Biochemist: The target is a GGDEF domain-containing protein from Clostridium: MAIISIDLNDFKIVNDTMGHNVGDELLCDFAKILKLTFEKYGFIGRMGGDEFIVILSGHDVTKVKKIIREFNNNILSFNTINNKKYKISASCGYAIRKKDEIISLKEVYKKADKNMYLNKRELKLASNNKEVISK

The starting antibody Fv, numbered sequentially along each chain, is: VH: QVQLVESGAEVKKPGSSVKVSCKASGGTFSNLSLSWVRQAPGQGPEWMGGIFPGPGLTKYAPKFQGRVTITADDFAGTVYMELSSLRSEDTAMYYCAKIDFGREGPFFGVWGKGTTVTVSS VL: QSVLTQPPSVSAAPGQKVTISCSGSSSNIGSYYVSWYQQLPGTAPKLLIYDNNKRPSGIPDRFSGSKSGTSATLGITGLQTGDEADYYCGTRDSGSNDLLVFGGGTKLTVL

Backbone model:
Amino acid sequence: MAIISIDLNDFKIVNDTMGHNVGDELLCDFAKILKLTFEKYGFIGRMGGDEFIVILSGHDVTKVKKIIREFNNNILSFNTINNKKYKISASCGYAIRKKDEIISLKEVYKKADKNMYLNKRELKLASNNKEVISK
Amino acid sequence: QVQLVESGAEVKKPGSSVKVSCKASGGTFSNLSLSWVRQAPGQGPEWMGGIFPGPGLTKYAPKFQGRVTITADDFAGTVYMELSSLRSEDTAMYYCAKIDFGREGPFFGVWGKGTTVTVSS
Amino acid sequence: QSVLTQPPSVSAAPGQKVTISCSGSSSNIGSYYVSWYQQLPGTAPKLLIYDNNKRPSGIPDRFSGSKSGTSATLGITGLQTGDEADYYCGTRDSGSNDLLVFGGGTKLTVL
């Protein structure tokens, strides 16, 4: 069993700078990407305004990494093939409960969420470095 | 192992329209991002537009905006390109190409073998 | 007329090495990854290099790519007669709404 924690980056910024109607459009588009990627593999839940969870059963690390790569590729396709005023950016982290492990679903989620936060930091650092290096 | 096969060659009169198809196989069609790219005789390739069938998104090159329409049929696994108000300058090889991403993309990783559209009186 | 400039032709003998340049600007090569395409006579283009310097499966390591500033270079060593083709660079250009722009192409002749 695996859990993927997903955070939609910069959602507050889009609401604050472009208005709630545009923010609602972004959420609808993001929901389409989530369904396109994950609905065939498991359950998709919304944990908050910009936070989502995916619960997968019967998947190993290799399969989960492939599904996450598929998700990231769908985001890139969305951002490349449109005329929208915004881009979609998401942070992901996952955790797997091995067959022999006795840990709660809540504990697996907390591990996935921690890994999602680390990914969010990595994306933030890469963005800042690109901004500093480019003219 | 995505494979792309365009429809057969076409001969058209100026002012008419052409609709060519690209059947995609070997992947999940709604996840494929596809482009139409043309190449006139003796010239380099030229991007016309692209489609992401799952969300139903399209993007068109400004040169072709207003004349090109790209659509998809998920059940047939097929993308269509319609080019209207044809001119002799539209005589070219038309390719279907898969849009791929490395670190950020984009590039065209898989190409069909193309189909000729000839516009003549 | 492309924003990406390539020499119209290059030539070398079998076994030799050539480079093919692609010159752009900060709005394209300076900001985005470069891809290279080989087009053999009478065929569709084929991906040769992506992400500036990466080869897809099946492309031999005698093909290489690099990027410096606003210029990209395709390198071909151990030239074979089967390498006679047109070669195109491609990249995104923030100065246009195009998904990808191509160079004008370089015809490689193996003498």

Structural biologist: All structures and binding effects here are computed, not measured.

Biochemist: How would you categorise the first round, heavy-chain N31M/L57V?

Structural biologist: Strongly affinity-reducing, by prediction. Heavy-chain N31 lies against target L36 and hydrogen-bonds to E70; methionine touches both and T37, but loses the bond. Heavy-chain L57 covers target F78, I81 and N82, whereas the shorter valine only grazes the last two. The antibody also shifts, breaking the hydrogen bond from heavy-chain S33 to target S77. Neither substitution can be blamed alone.

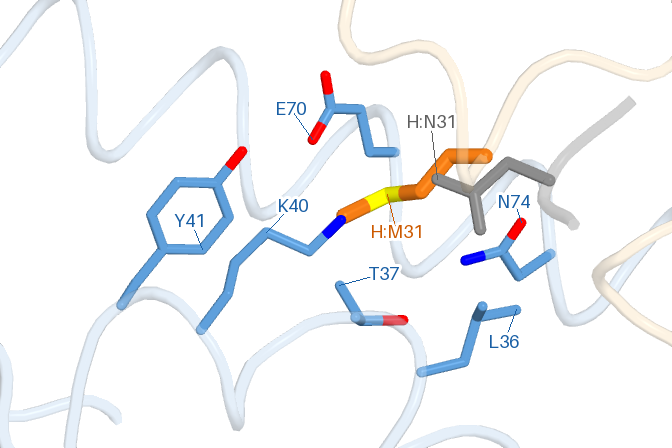
Heavy-chain N31M near target L36, T37 and E70, with the old side chain gray, the new one orange and target residues blue. Throughout, dashed lines are the polar contacts of just the one model drawn; only those that persist from model to model count as bonds in the text.

Biochemist: Does heavy-chain F101L favour or disfavour binding?

Structural biologist: It strongly disfavours predicted binding. The phenylalanine, in CDR-H3, rests on L76, S77 and T80 of a target helix. With leucine the antibody cannot be placed reliably, which suggests that a smaller hydrophobic group cannot replace the flat ring.

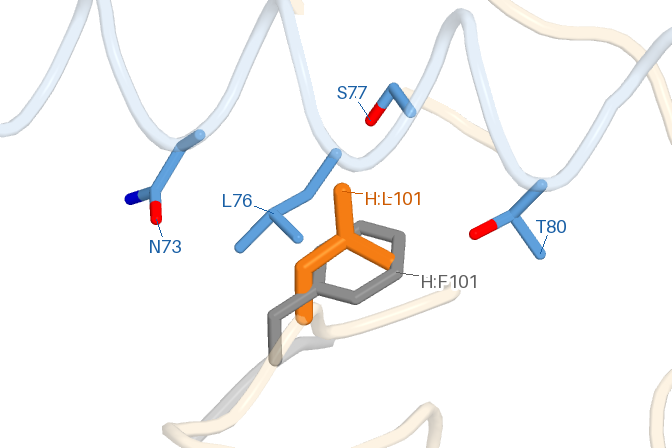
Heavy-chain F101L, overlaid on the earlier pose beside target L76, S77 and T80.

Biochemist: Is heavy-chain K59V better, worse or the same for binding?

Structural biologist: Far worse, as modelled. This CDR-H2 lysine leans on target I81, presumably through its long hydrocarbon stem. Valine may lack the reach, though there is no trustworthy structure to confirm that.

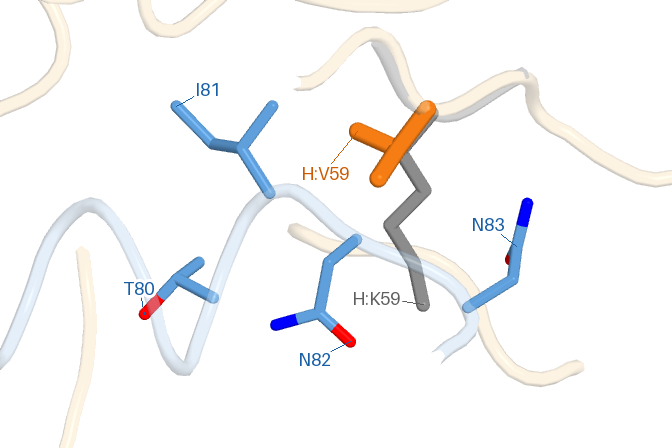
Heavy-chain K59V, overlaid on the earlier pose near target I81 and N82.

Biochemist: Does heavy-chain T28E/F52Y lose affinity?

Structural biologist: Yes, a large loss is predicted, with no dependable binding geometry. Heavy-chain T28 only brushes target K40, but heavy-chain F52 sits among target L36, N74, S77, F78 and I81. Burying a hydroxyl in that largely nonpolar patch could be costly, although the glutamate may contribute. The starting sequence remains the working design.

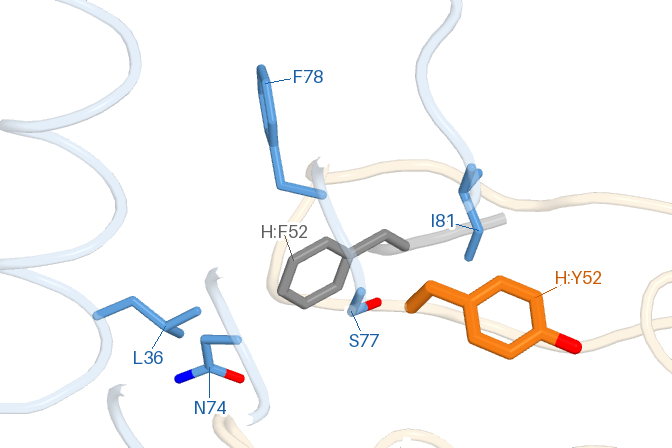
Heavy-chain F52Y among target L36, N74, S77, F78 and I81.

Biochemist: Is heavy-chain S33R/L57V affinity-enhancing, reducing or neutral?

Structural biologist: Affinity-enhancing in the prediction, so the working design takes both substitutions. In CDR-H1, heavy-chain S33 hydrogen-bonds only to target S77. Arginine keeps that partner, bonds to N74 and the N73 backbone, and lies against I81. The valine retains target F78 and N82. Some contacts go, including heavy-chain N31's bond to target E70 and heavy-chain E104's salt bridge to target K130. Arginine's reach along the helix plausibly outweighs them, but neither substitution is tested alone.

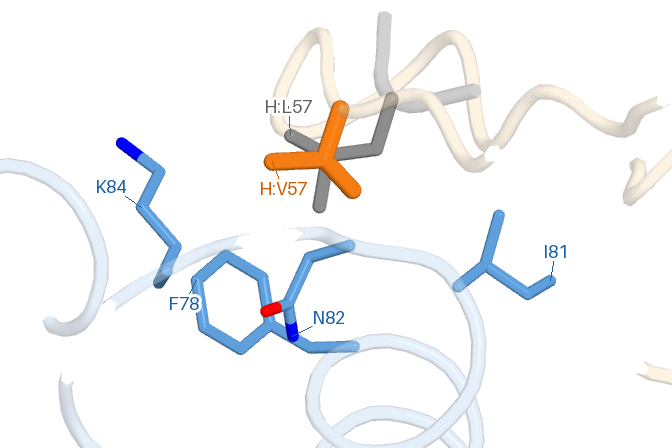
Heavy-chain L57V beside target F78, I81 and N82.

Biochemist: Comment on whether heavy-chain N31I/F101Y favours binding.

Structural biologist: It is expected to disfavour binding sharply. Beforehand, heavy-chain N31 contacts target L36, and heavy-chain F101 covers target L76, S77 and T80; afterwards the arrangement is uncertain. The ring's added hydroxyl or the branched isoleucine might fit poorly.

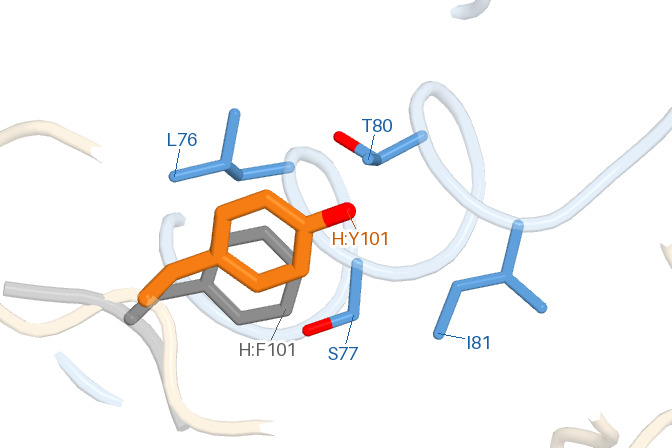
Heavy-chain F101Y, superimposed on the earlier pose with target L76, S77, T80 and I81.

Biochemist: How does heavy-chain P55Y/F101Q compare with the working design?

Structural biologist: Predicted binding is much worse, and no convincing complex emerges. The CDR-H2 proline that meets target F78 becomes bulky, while the ring on the target helix becomes a polar amide. Losing that ring may be enough, given heavy-chain F101L, but this round cannot separate the two.

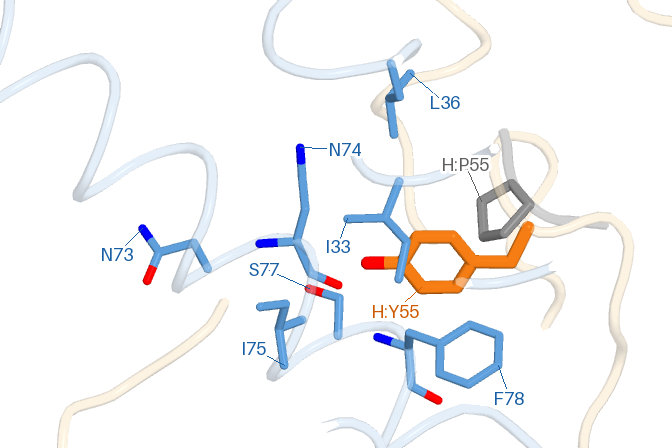
Heavy-chain P55Y, overlaid on the earlier pose near target I33, L36 and F78.

Biochemist: Does heavy-chain P55R alone cost affinity?

Structural biologist: Yes, computed affinity falls steeply. Proline contacts target F78, while arginine's placement is unresolved. With target I33 and L36 nearby, this patch is probably too greasy for a charged group.

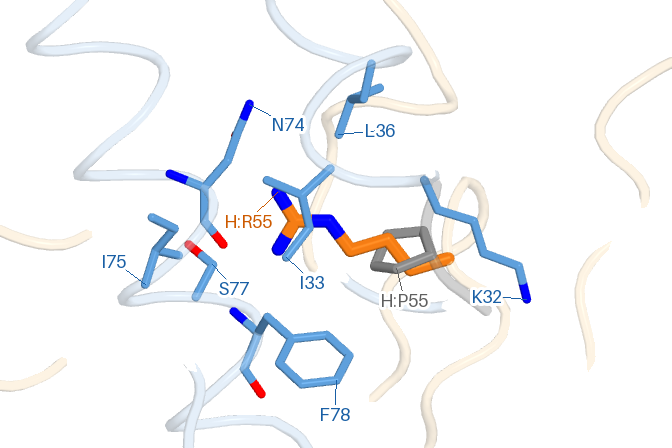
Heavy-chain P55R, superimposed on the earlier pose near target K32, I33, L36 and F78.

Biochemist: Which category does heavy-chain S30L fall into?

Structural biologist: Affinity-enhancing, as predicted, and it joins the working design. Serine and leucine both merely skim target L36 from CDR-H1, so the contacts do not explain the gain.

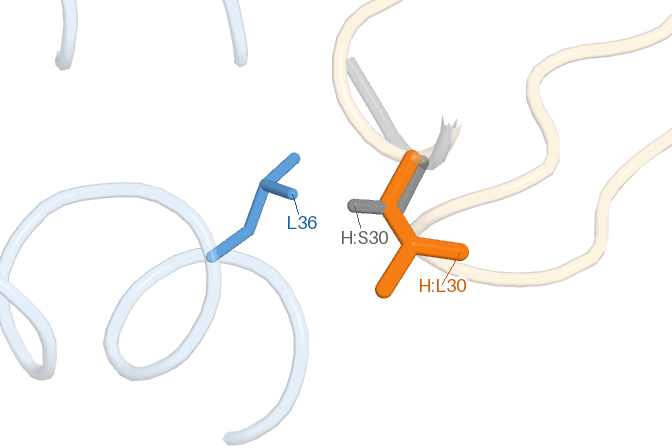
Heavy-chain S30L beside target L36.

Biochemist: Does heavy-chain P55L/G102S favour or disfavour binding?

Structural biologist: It favours modelled binding, and both substitutions carry forward. Where proline meets only target F78, leucine also reaches K32, I33 and L36. The serine brushes target L76, where glycine has no stable contact. The heavy-chain R33 side chain and F101 backbone gain hydrogen bonds to target N73, although heavy-chain F52 loses target F78 and I81, and heavy-chain N31 loses target L36. Leucine filling the hydrophobic patch is an attractive explanation, but serine may share the credit.

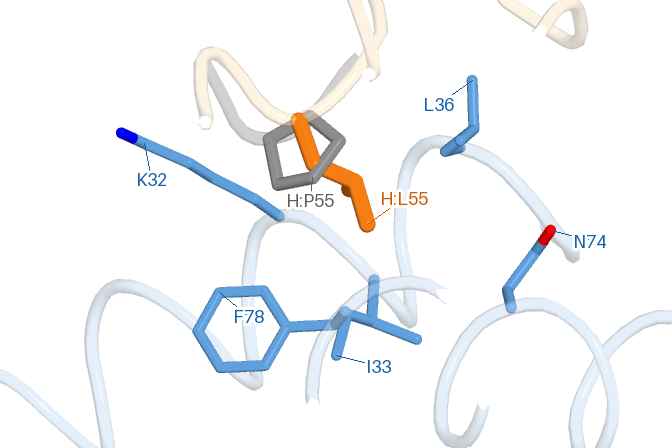
Heavy-chain P55L among target K32, I33, L36 and F78.

Biochemist: Is heavy-chain G54R/L55F better, worse or the same?

Structural biologist: Far worse for predicted binding, with no reliable placement. Heavy-chain G54 grazes target L36, and heavy-chain L55 already occupies the adjoining patch. A rigid ring might overcrowd it, or replacing flexible glycine with arginine might distort the loop.

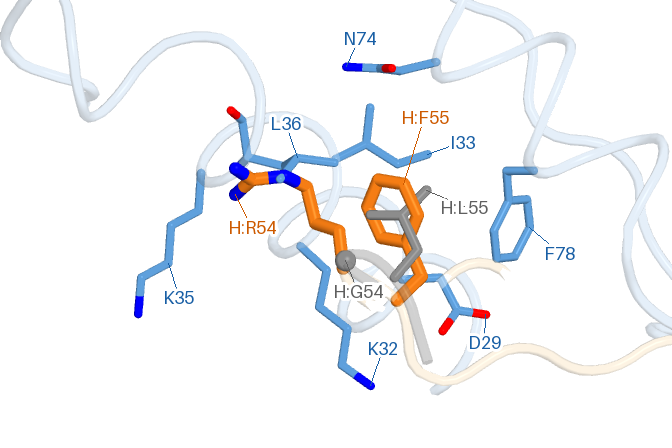
Heavy-chain G54R/L55F, overlaid on the earlier pose near target K32, I33, L36 and F78.

Biochemist: Does heavy-chain I51L with light-chain L99E lose affinity?

Structural biologist: Yes, the expected loss is large. Either side chain at heavy-chain position 51 hardly reaches target I81. Light-chain L99, in CDR-L3, rests against target T80 in the working design, and glutamate makes no lasting contact. That lost packing is the likelier cause, even though heavy-chain K59 picks up target N82.

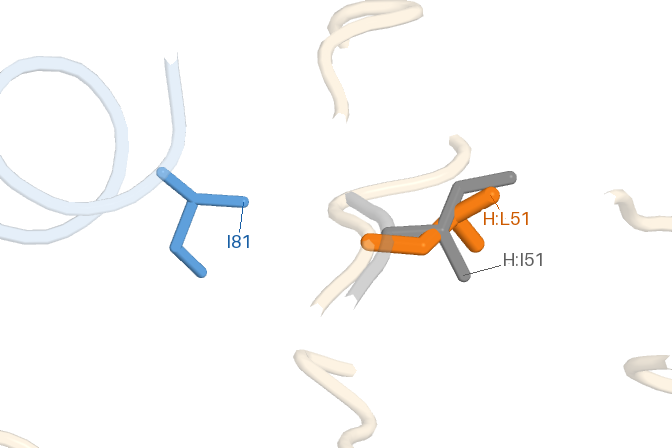
Heavy-chain I51L beside target I81.

Biochemist: How would you categorise light-chain R92V/L99R?

Structural biologist: Markedly affinity-reducing in the prediction. The charges look more comfortable: valine removes a positive charge near target K87, and light-chain D98 forms a salt bridge with that lysine. But neither new side chain holds a target contact, so the leucine's packing on T80 disappears, and heavy-chain I99 replaces F101 against target I81. The packing may matter more than the charge relief.

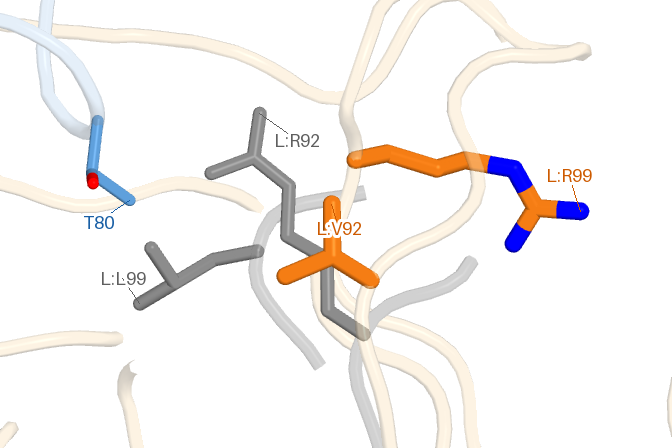
Light-chain R92V/L99R near target T80.

Biochemist: Does light-chain L99N by itself favour binding?

Structural biologist: It strongly disfavours computed binding. Asparagine is about leucine's size but polar, and it fails to hold target T80. New bonds from heavy-chain K59 to the target N82 backbone and from light-chain D98 to target K87 do not compensate. This isolates the leucine and suggests its nonpolar contact is valuable.

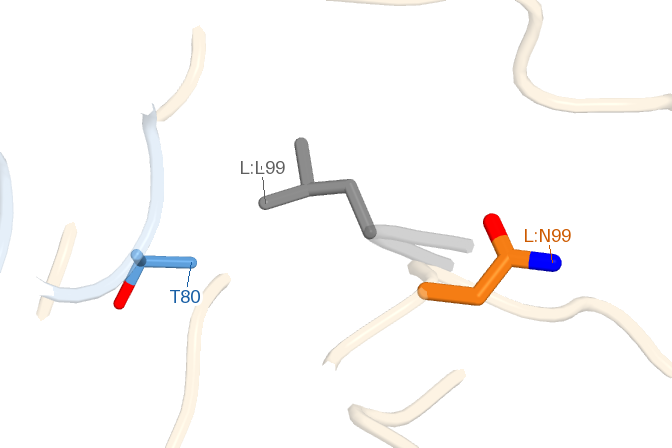
Light-chain L99N beside target T80.

Biochemist: Is heavy-chain L30M better, worse or the same?

Structural biologist: About the same in predicted binding, so leucine stays. Both hydrophobic side chains just graze target L36. Light-chain R92 no longer sits near target K87, with no evident benefit.

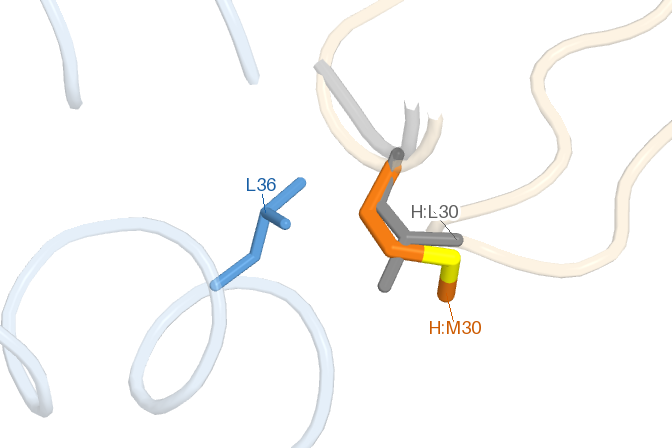
Heavy-chain L30M beside target L36.

Biochemist: Does heavy-chain R33Y/K59N lose affinity?

Structural biologist: Yes, modelled affinity drops greatly, and the complex becomes ill-defined. Tyrosine probably cannot reproduce arginine's hydrogen bonds to target N73, N74 and S77, and asparagine may be too short to replace lysine against target I81. Either could be responsible.

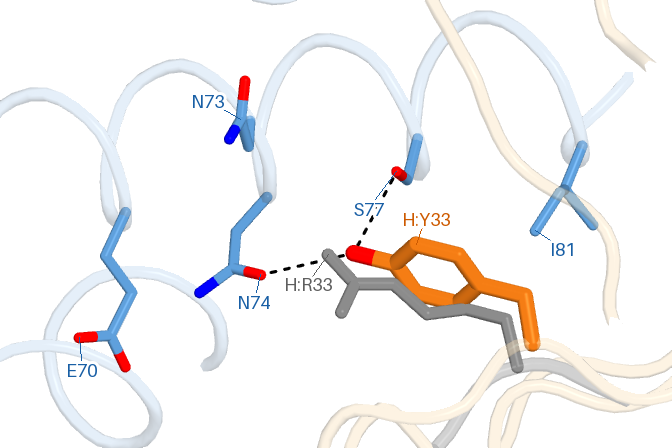
Heavy-chain R33Y near target N73, N74, S77 and I81.

Biochemist: And how would you categorise heavy-chain T58Q/F101W?

Structural biologist: Strongly affinity-reducing, by prediction. The glutamine, like threonine, only brushes target I81 and N82. Tryptophan still covers target L76, S77, T80 and I81, and adds a hydrogen bond to S77. However, the backbone bond from this position to target N73 goes, as does a bond from heavy-chain R33 to that residue. The larger ring may disturb this network, though the contacts only partly explain so large a drop, and glutamine's role is not isolated.

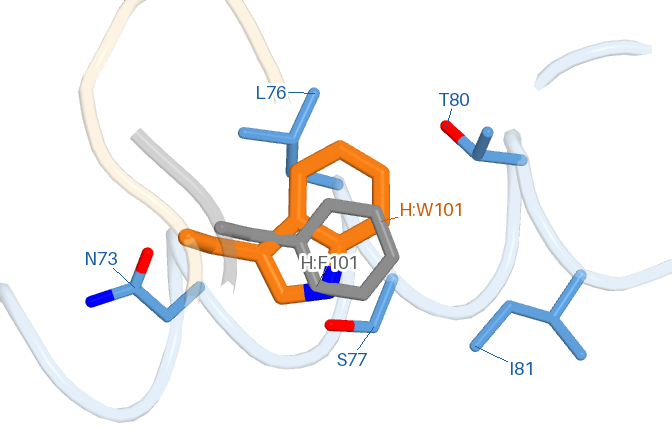
Heavy-chain F101W against target N73, L76, S77, T80 and I81.

Biochemist: Which design is best overall?

Structural biologist: The one carrying heavy-chain S30L/S33R/P55L/L57V/G102S, predicted to bind far better than the start, with a confidently modelled interface: VH: QVQLVESGAEVKKPGSSVKVSCKASGGTFLNLRLSWVRQAPGQGPEWMGGIFPGLGVTKYAPKFQGRVTITADDFAGTVYMELSSLRSEDTAMYYCAKIDFSREGPFFGVWGKGTTVTVSS VL: QSVLTQPPSVSAAPGQKVTISCSGSSSNIGSYYVSWYQQLPGTAPKLLIYDNNKRPSGIPDRFSGSKSGTSATLGITGLQTGDEADYYCGTRDSGSNDLLVFGGGTKLTVL

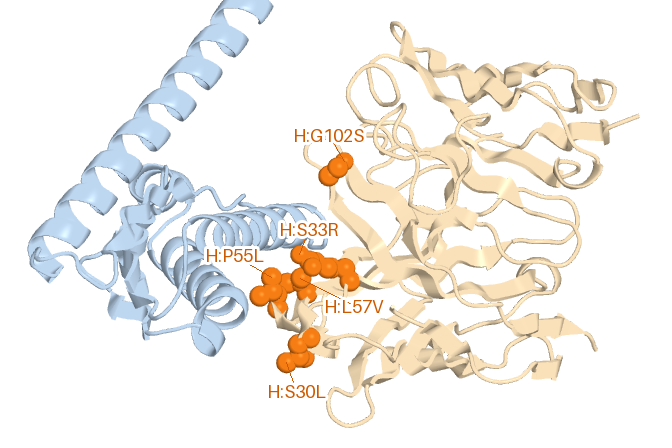
The whole final complex, with the target pale blue, the binder pale orange and side chains that differ from the start as orange spheres.

Biochemist: What does this target want from a binder?

Structural biologist: The predictions favour hydrogen bonds to target N73, N74 and S77, surrounded by nonpolar packing. Heavy-chain R33 supplies a long donor for those bonds, while heavy-chain F52 and F101 lay plain aromatic rings against the same helix. Heavy-chain L55 offers a medium aliphatic side chain to target I33, L36 and F78. Heavy-chain V57 and the long K59 cover the region around target I81, and light-chain L99 covers target T80. Leucine or methionine suits heavy-chain position 30, for unclear reasons.

They disfavour leucine at heavy-chain 101, valine at heavy-chain 59, arginine at heavy-chain 55 and polar residues at light-chain 99. Larger or hydroxylated rings at heavy-chain 52 and 101, and aromatics at heavy-chain 33 and 55, also look best avoided, though that evidence comes only from paired substitutions.